# Recognizing an exposed strand surface on a bacterial regulator

An exposed β-sheet poses a mixed chemical problem: a binder must cover nonpolar side chains while replacing the hydrogen bonds that nearby backbone groups make with water. The target here was such a surface on a bacterial sensory transduction regulator from Actinomycetes. No binder was made or tested, and all structures and binding effects are predictions.

Target sequence: MSTTDTPPVTLDRVTEAVQAVGFIPFVSATGQVAAILPNRTVRIAVPEGHPVQGVADYPRFFDPSHADEIASALRRLNASTYLPKVTSAITDTGSIALHLQHTFNWVVGATDAQVNAEVSQFIMASISMMNQLDIMFPDQWTKEAANA

Starting minibinder: MTKREEYIKLLKKYYPDEESYEIIEKPGKHFVKNGKPYSADEAYEILIKKTKENPLFIRSFLDFVKSN

Folding the sequences together gives this model.
């Protein structure tokens, strides 16, 4: 239950927090706000009646021949990382996609300071994790390299 | 050259088959500040500037728009 000290976290408050971190916020009709950078999109979904979710889709797609190495590396990364968590999935075209996710603990509301700090933490940690993924997985593992 | 024309030239350089009305004519609806979308001209200016700085920006923008 939210209070005047910790008011409900709304799409507008998350949008302002993204702007306060230093990004131009993008807002979808489906209630998501995004920070967009070259080759990086980090978004926060504020669905009605559900917990606020942070999501980032890693922009490289991998050939399934490397699935075991990727799964092992993601398990190690998740074991050493508080947030976000990274998972993999097979796309409709048979490639491996990676997704970063975090659930914000704002059910009882949050102060502006909490929203700003936690949005900043999520965006920066997601960018850092995606930079680490660039280092961990060679371009030779991508679907584009396999098709070349 | 208008901002729209410059944006379309830049967009078609990387995405020659892009025909979405929303992406071409109303990219500003995806730029929101204080609950209001940017005008098309404001969005064109930002997209042109950011993509000239790094071409991967337009890719990230389109990925977001098409996924959400």
């Amino acid at each position: 239950m939210s209070t005047t000290d910790t008011p409900p976290v709304t799409l507008d408050r998350v949008t302002e927090a993204v702007q306060a971190v230093g990004f131009i916020p993008f807002v979808s009709a489906t209630g998501q706000v995004a920070a967009i950078l070259p080759n990086r999109t980090v978004r926060i979904a504020v669905p009605e009646g559900h917990p606020v979710q942070g999501v980032a889709d890693y922009p490289r797609f991998f050939d399934p021949s490397h699935a075991d190495e990727i799964a092992s590396a993601l398990r190690r990364l998740n074991a050493s990382t508080y947030l976000p968590k990274v998972t993999s999935a097979i796309t409709d075209t048979g490639s491996i996609a990676l997704h970063l996710q975090h659930t914000f603990n704002w059910v009882v509301g949050a102060t502006d300071a909490q929203v700003n700090a936690e949005v900043s933490q999520f965006i920066m940690a997601s960018i850092s994790m995606m930079n680490q993924l660039d280092i961990m997985f060679p371009d030779q593992w991508t679907k584009e390299a396999a098709n070349a | 050259m208008t901002k729209r024309e410059e944006y379309i030239k830049l967009l078609k350089k990387y995405y020659p088959d892009e025909e979405s009305y929303e992406i071409i004519e109303k990219p500003g609806k995806h730029f929101v500040k204080n609950g209001k979308p940017y005008s098309a001209d404001e969005a064109y200016e930002i997209l042109i500037k950011k993509t000239k700085e790094n071409p991967l920006f337009i890719r990230s923008f389109l990925d977001f728009v098409k996924s959400n």

The starting binder laid a loop (H30 to V32) along target F26 and V27, and its third helix across the target surface around I36. Each design was made from, and compared with, the best so far, called the reference. Mutations always refer to the binder.

## 1. I24L and V65A

Carrying I24L and V65A, the modelled complex appeared about as stable as the reference. Neither loop position 24 nor position 65 in helix 3 touched the target consistently, before or after. The starting binder remained the reference.

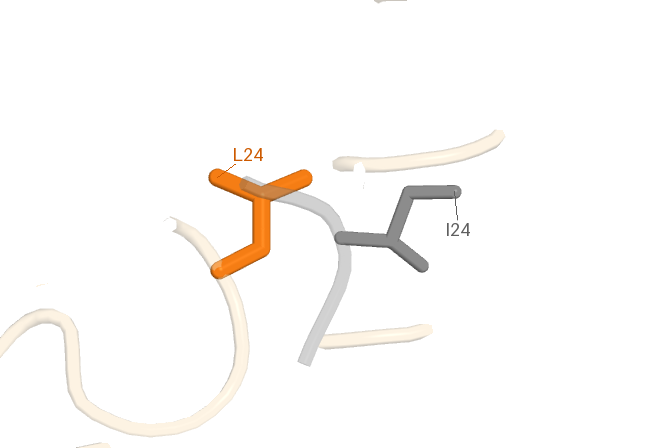
I24L, with no target residue near enough to draw; in close-ups, old side chains are gray, new ones orange and target residues blue. Dashes in these pictures mark polar contacts in a single prediction; the text follows the consensus of the predictions, so the two can differ.

## 2. I46F and S60E

The prediction for I46F with S60E was a severe setback. I46, in helix 2, had only grazed target I24, whereas S60, in helix 3, had hydrogen-bonded to the backbone of target L37, N39 and R40, and through its own backbone to T41. The variant could not be placed reliably. A long, charged glutamate plausibly did not fit the serine's niche, although F46 may have contributed.

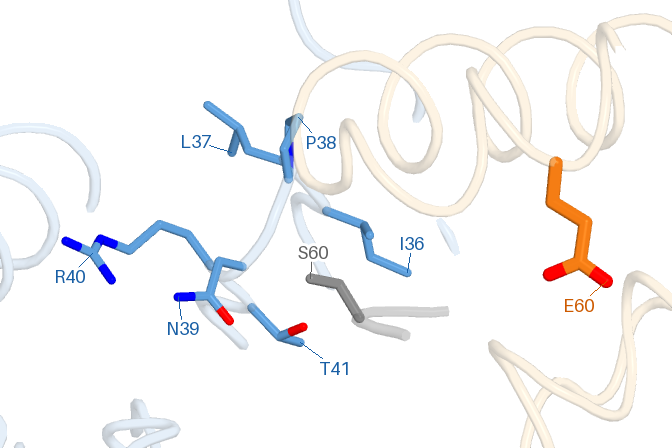
S60E, overlaid on the earlier pose, beside target residues I36 to T41.

## 3. N54L and F61I

With N54L and F61I, the binder was expected to bind far less avidly. Loop residue N54 had rested on target P38, and F61 in helix 3 had covered target F26 and I36. No dependable binding mode emerged. Isoleucine, branched close to the backbone, may have lacked the ring's reach, but the two effects could not be separated.

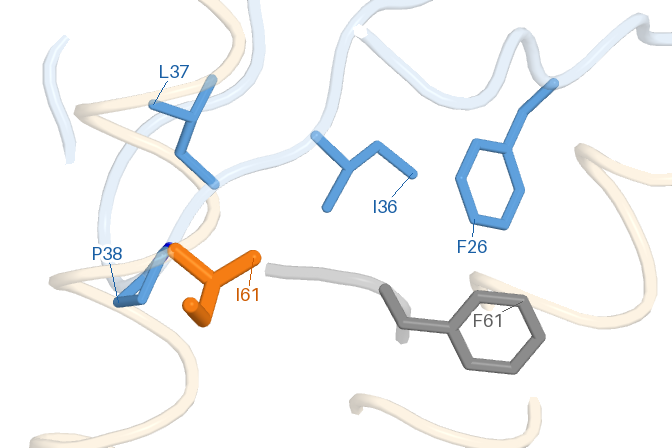
F61I, overlaid on the earlier pose, near target F26, I36, L37 and P38.

## 4. R59I and S60L

Introduced together, R59I and S60L greatly impaired predicted binding, leaving the binder's placement uncertain. R59, in helix 3, had made no lasting target contact, so suspicion fell on position 60. Leucine, like glutamate, was bulkier than serine and had no hydroxyl to offer the target backbone.

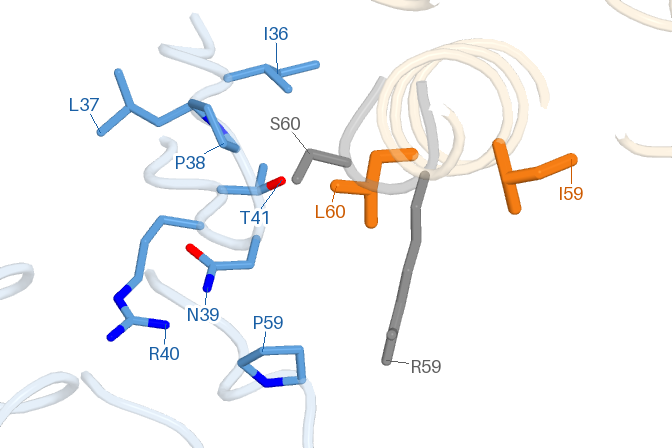
S60L and R59I, with target residues I36 to T41 and P59.

## 5. F57H and F64Y

If F57H and F64Y were made, binding would be expected to suffer. In helix 3, F57 had lain against target I36 and L37, and F64 against target F26, S28, A34, I36, T41 and R43. The variant found no well-defined pose. Both mutations kept a ring but added polar atoms, which can be costly to bury without a partner.

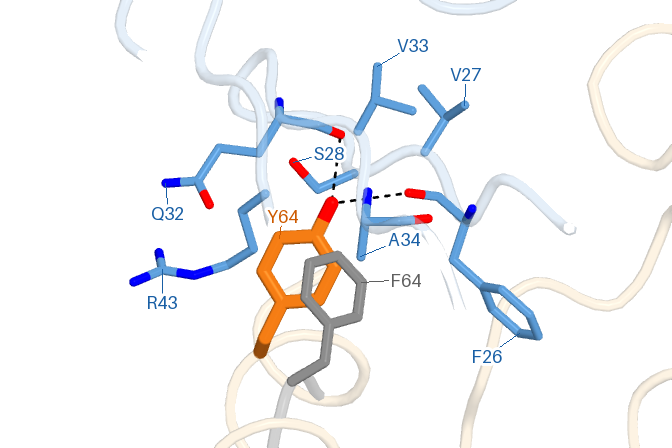
F64Y among target F26, V27, S28, Q32, V33, A34 and R43.

## 6. R59L and F64Q

With R59L and F64Q in place, the computed complex appeared less stable than the reference, and its geometry was unresolved. Since R59 had no persistent partner on the target, the likelier cause was exchanging the broad nonpolar face of F64 for a polar amide.

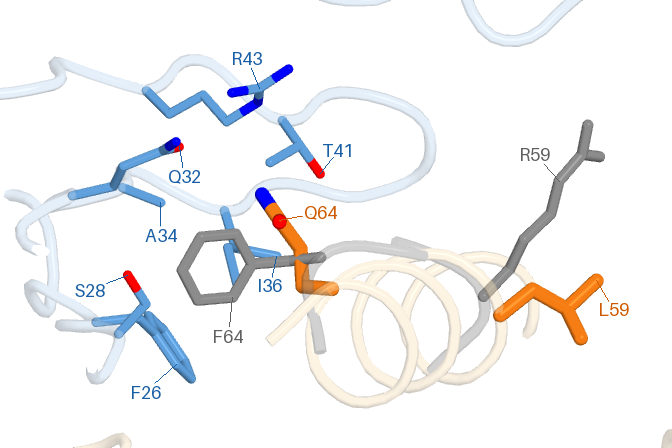
F64Q and R59L, overlaid on the earlier pose, with target F26, S28, A34, I36 and their neighbors.

## 7. F57Y and F64P

F57Y with F64P amounted to a predicted setback, again without a trustworthy pose. Tyrosine added a hydroxyl to the ring that had met target I36 and L37. Proline removed the ring at position 64 and, lacking an amide hydrogen, could have distorted the helix.

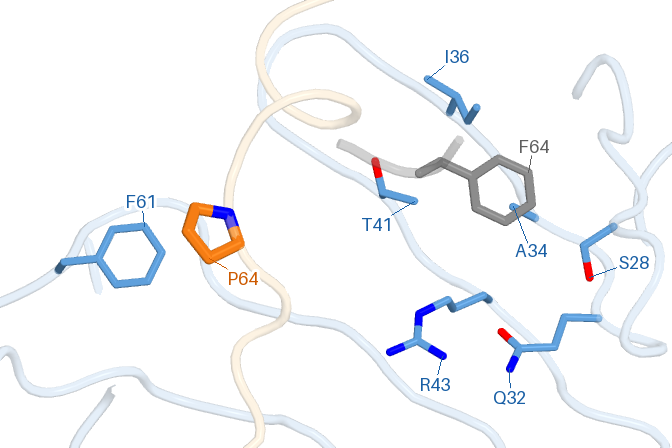
F64P, overlaid on the earlier pose, with target S28, A34, I36, T41 and their neighbors.

## 8. I24L and K29Y

Given I24L and K29Y, the binder was predicted to bind far more avidly. Loop residue K29 had merely brushed target V27; Y29 lay against target F26, S28 and A29, and L24 now reached target F26. Binder G28 gained a backbone hydrogen bond with target A29, and binder H30 and F31 met target V27 and I24, respectively, although F64 lost target I36.

The flat tyrosine ring probably helped seat the loop along the strand. I24L had appeared in the neutral first design, which pointed toward K29Y, but the two may have cooperated. This design became the reference.

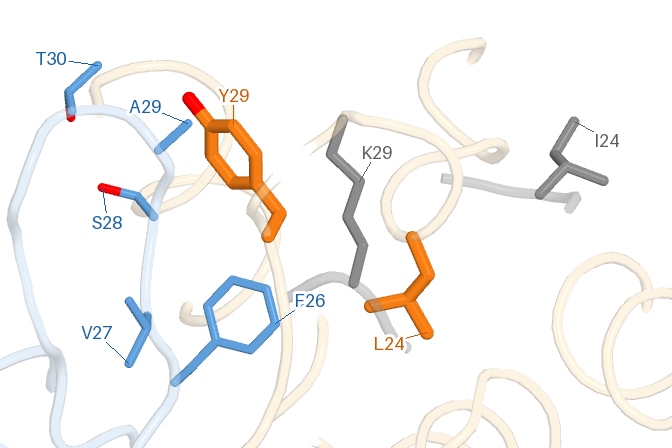
K29Y and I24L beside target residues F26 to T30.

## 9. Y29I and L56R

Y29I and L56R together sharply weakened modelled binding. R56, in helix 3, kept the leucine's contacts with target P38 and N39, but I29 only skimmed target V27 and S28. Binder L24 lost target F26, G35 lost its hydrogen bond to target E16, and F61 lost target I36. New contacts from binder L47, F57 and F64 did not compensate. Hydrophobicity alone seemed insufficient at position 29, though the added charge at 56 may also have mattered.

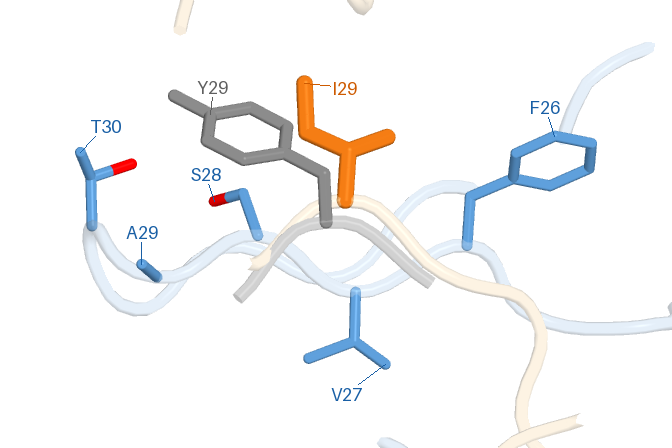
Y29I beside target residues F26 to T30.

## 10. Y38L and F61Y

Were Y38L and F61Y made, predicted binding would be essentially untouched. Loop position 38 gave up its contact with target I24, while Y61 covered target F26 and I36 as phenylalanine had. The site apparently had room for a hydroxyl. Neither mutation was kept.

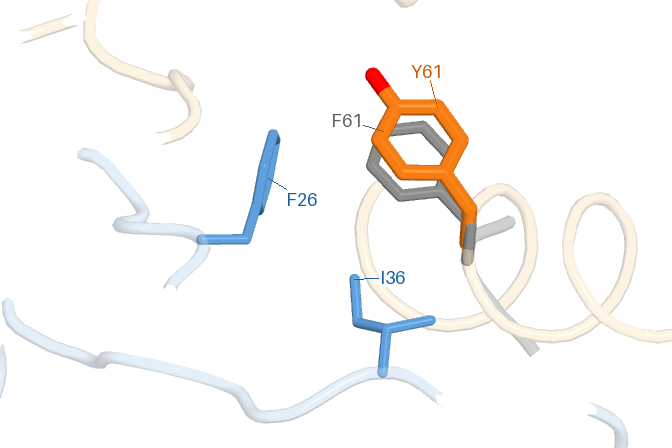
F61Y with target F26 and I36.

## 11. E22D and V65A

Bearing E22D and V65A, the modelled complex appeared more stable than the reference. Loop position 22 stayed clear of the target, and A65 only grazed target F26, against which V65 had packed in the reference. These contacts did not explain the gain. Alanine's preference for helices might have helped, although the first design, which also carried V65A, showed no benefit. Both mutations entered the reference.

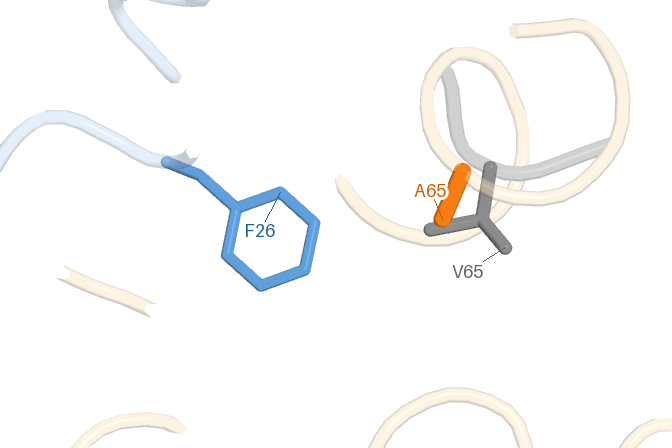
V65A next to target F26.

## 12. Y29D and F61I

The computed result for Y29D with F61I was a large setback. D29 still touched target F26 and S28 and hydrogen-bonded to the backbone of target A29, but binder G28 lost its own bond there. I61 kept target I36 but not F26, and binder F64 left target S28 and Q32. Binder I23 gained target F26 and L56 a backbone bond with target N39, which apparently could not offset removing both rings.

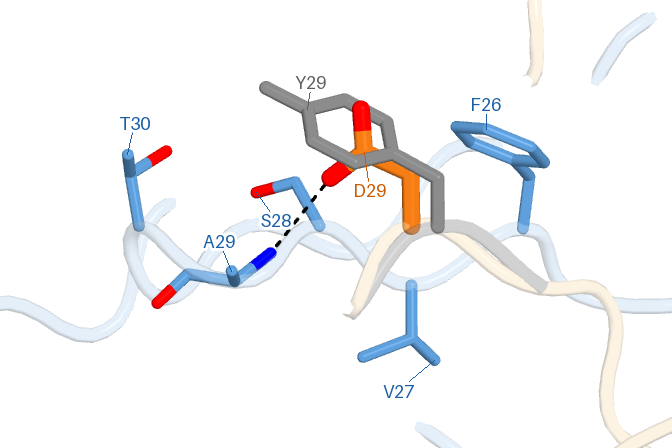
Y29D beside target residues F26 to T30.

## 13. F64M and N68Q

With F64M and N68Q, the binder was expected to bind much as before. M64 retained only target F26 and T41. Terminal Q68 hydrogen-bonded to target S28, T30 and Q32 but lost the asparagine's link to target R43, while binder L56 gained a backbone bond with target N39. Flexible, nonpolar methionine seemed an adequate substitute for the ring, at least alongside Q68. The reference was unchanged.

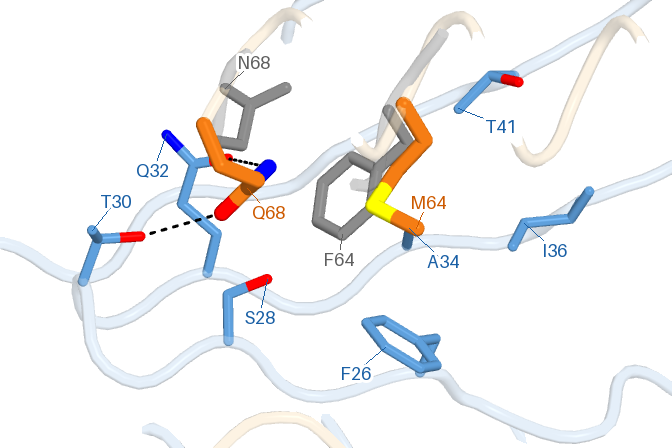
F64M and N68Q with target F26, S28, T30, Q32, A34, I36 and T41.

## 14. G28I and N54K

Introducing G28I and N54K severely impaired predicted binding, and no credible pose remained. G28 had bonded backbone to backbone with target A29, possibly in a conformation that branched isoleucine could not adopt. Lysine placed a long, charged chain where N54 had met target P38. Either could have been responsible.

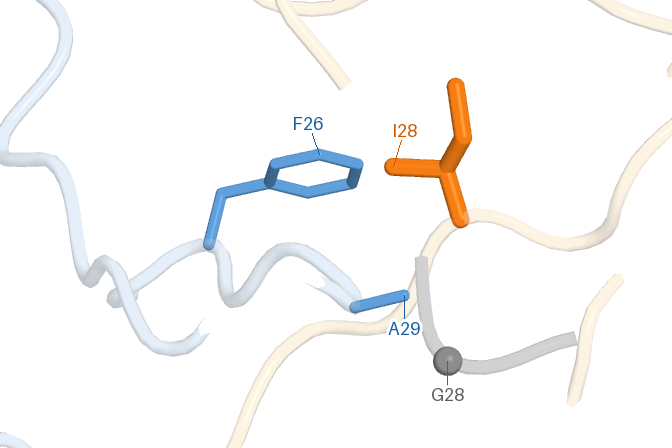
G28I, overlaid on the earlier pose, near target F26 and A29.

## 15. N54D and F61L

If N54D and F61L were made, binding would be expected to change little. D54, similar in shape to asparagine, stayed on target P38. L61 reached both target F26 and I36, and binder F64 regained target I36. Leucine branches farther from the backbone than isoleucine, which may explain why it spanned the patch. The reference stood.

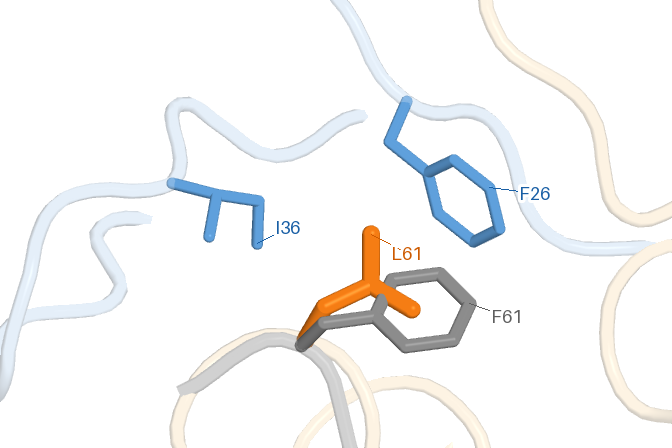
F61L with target F26 and I36.

## 16. Y29Q and F57L

Carrying Y29Q and F57L, the computed complex appeared far less stable than the reference and had no settled arrangement. The mutations removed one ring from target F26, S28 and A29 and another from target I36 and L37. Neither replacement offered a comparable flat surface, though their shares of the loss were unknown.

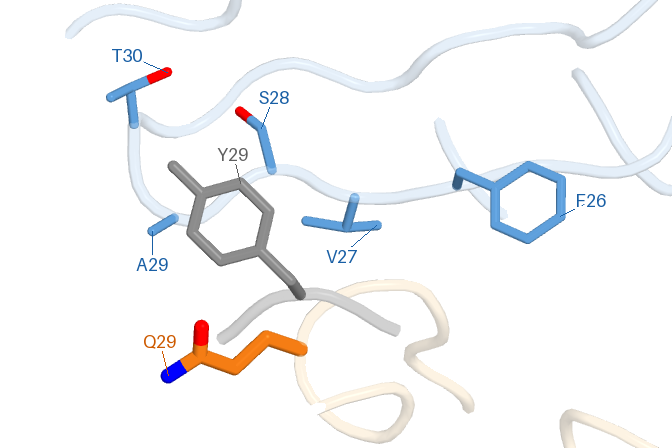
Y29Q beside target residues F26 to T30.

## What the predictions favor

The best binder was design 11, which carried E22D, I24L, K29Y and V65A. Its interface was modelled with confidence, and its predicted binding far surpassed that of the start.

Final sequence: MTKREEYIKLLKKYYPDEESYDILEKPGYHFVKNGKPYSADEAYEILIKKTKENPLFIRSFLDFAKSN

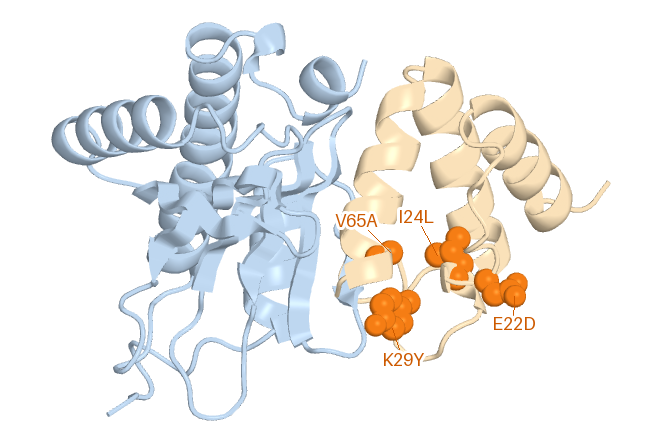
The final complex, with the target pale blue, the binder pale orange and side chains differing from the start as orange spheres.

The predictions favored surrounding target F26 with nonpolar surface from both the binder's loop and its third helix. In the loop, that meant L24, F31 and tyrosine at 29, with G28, H30 and V32 making backbone hydrogen bonds to the target. In the helix, they favored phenylalanine at 57, a small hydroxyl at 60, phenylalanine, tyrosine or leucine at 61, and phenylalanine or methionine at 64. Short polar residues suited position 54, and an amide suited 68.

Because mutations came in pairs, the cautions are inferences. The predictions argued against enlarging G28 or S60, replacing the rings of Y29 or F57, putting isoleucine at 61 or leucine or lysine at 54, and introducing polar groups or proline at 64.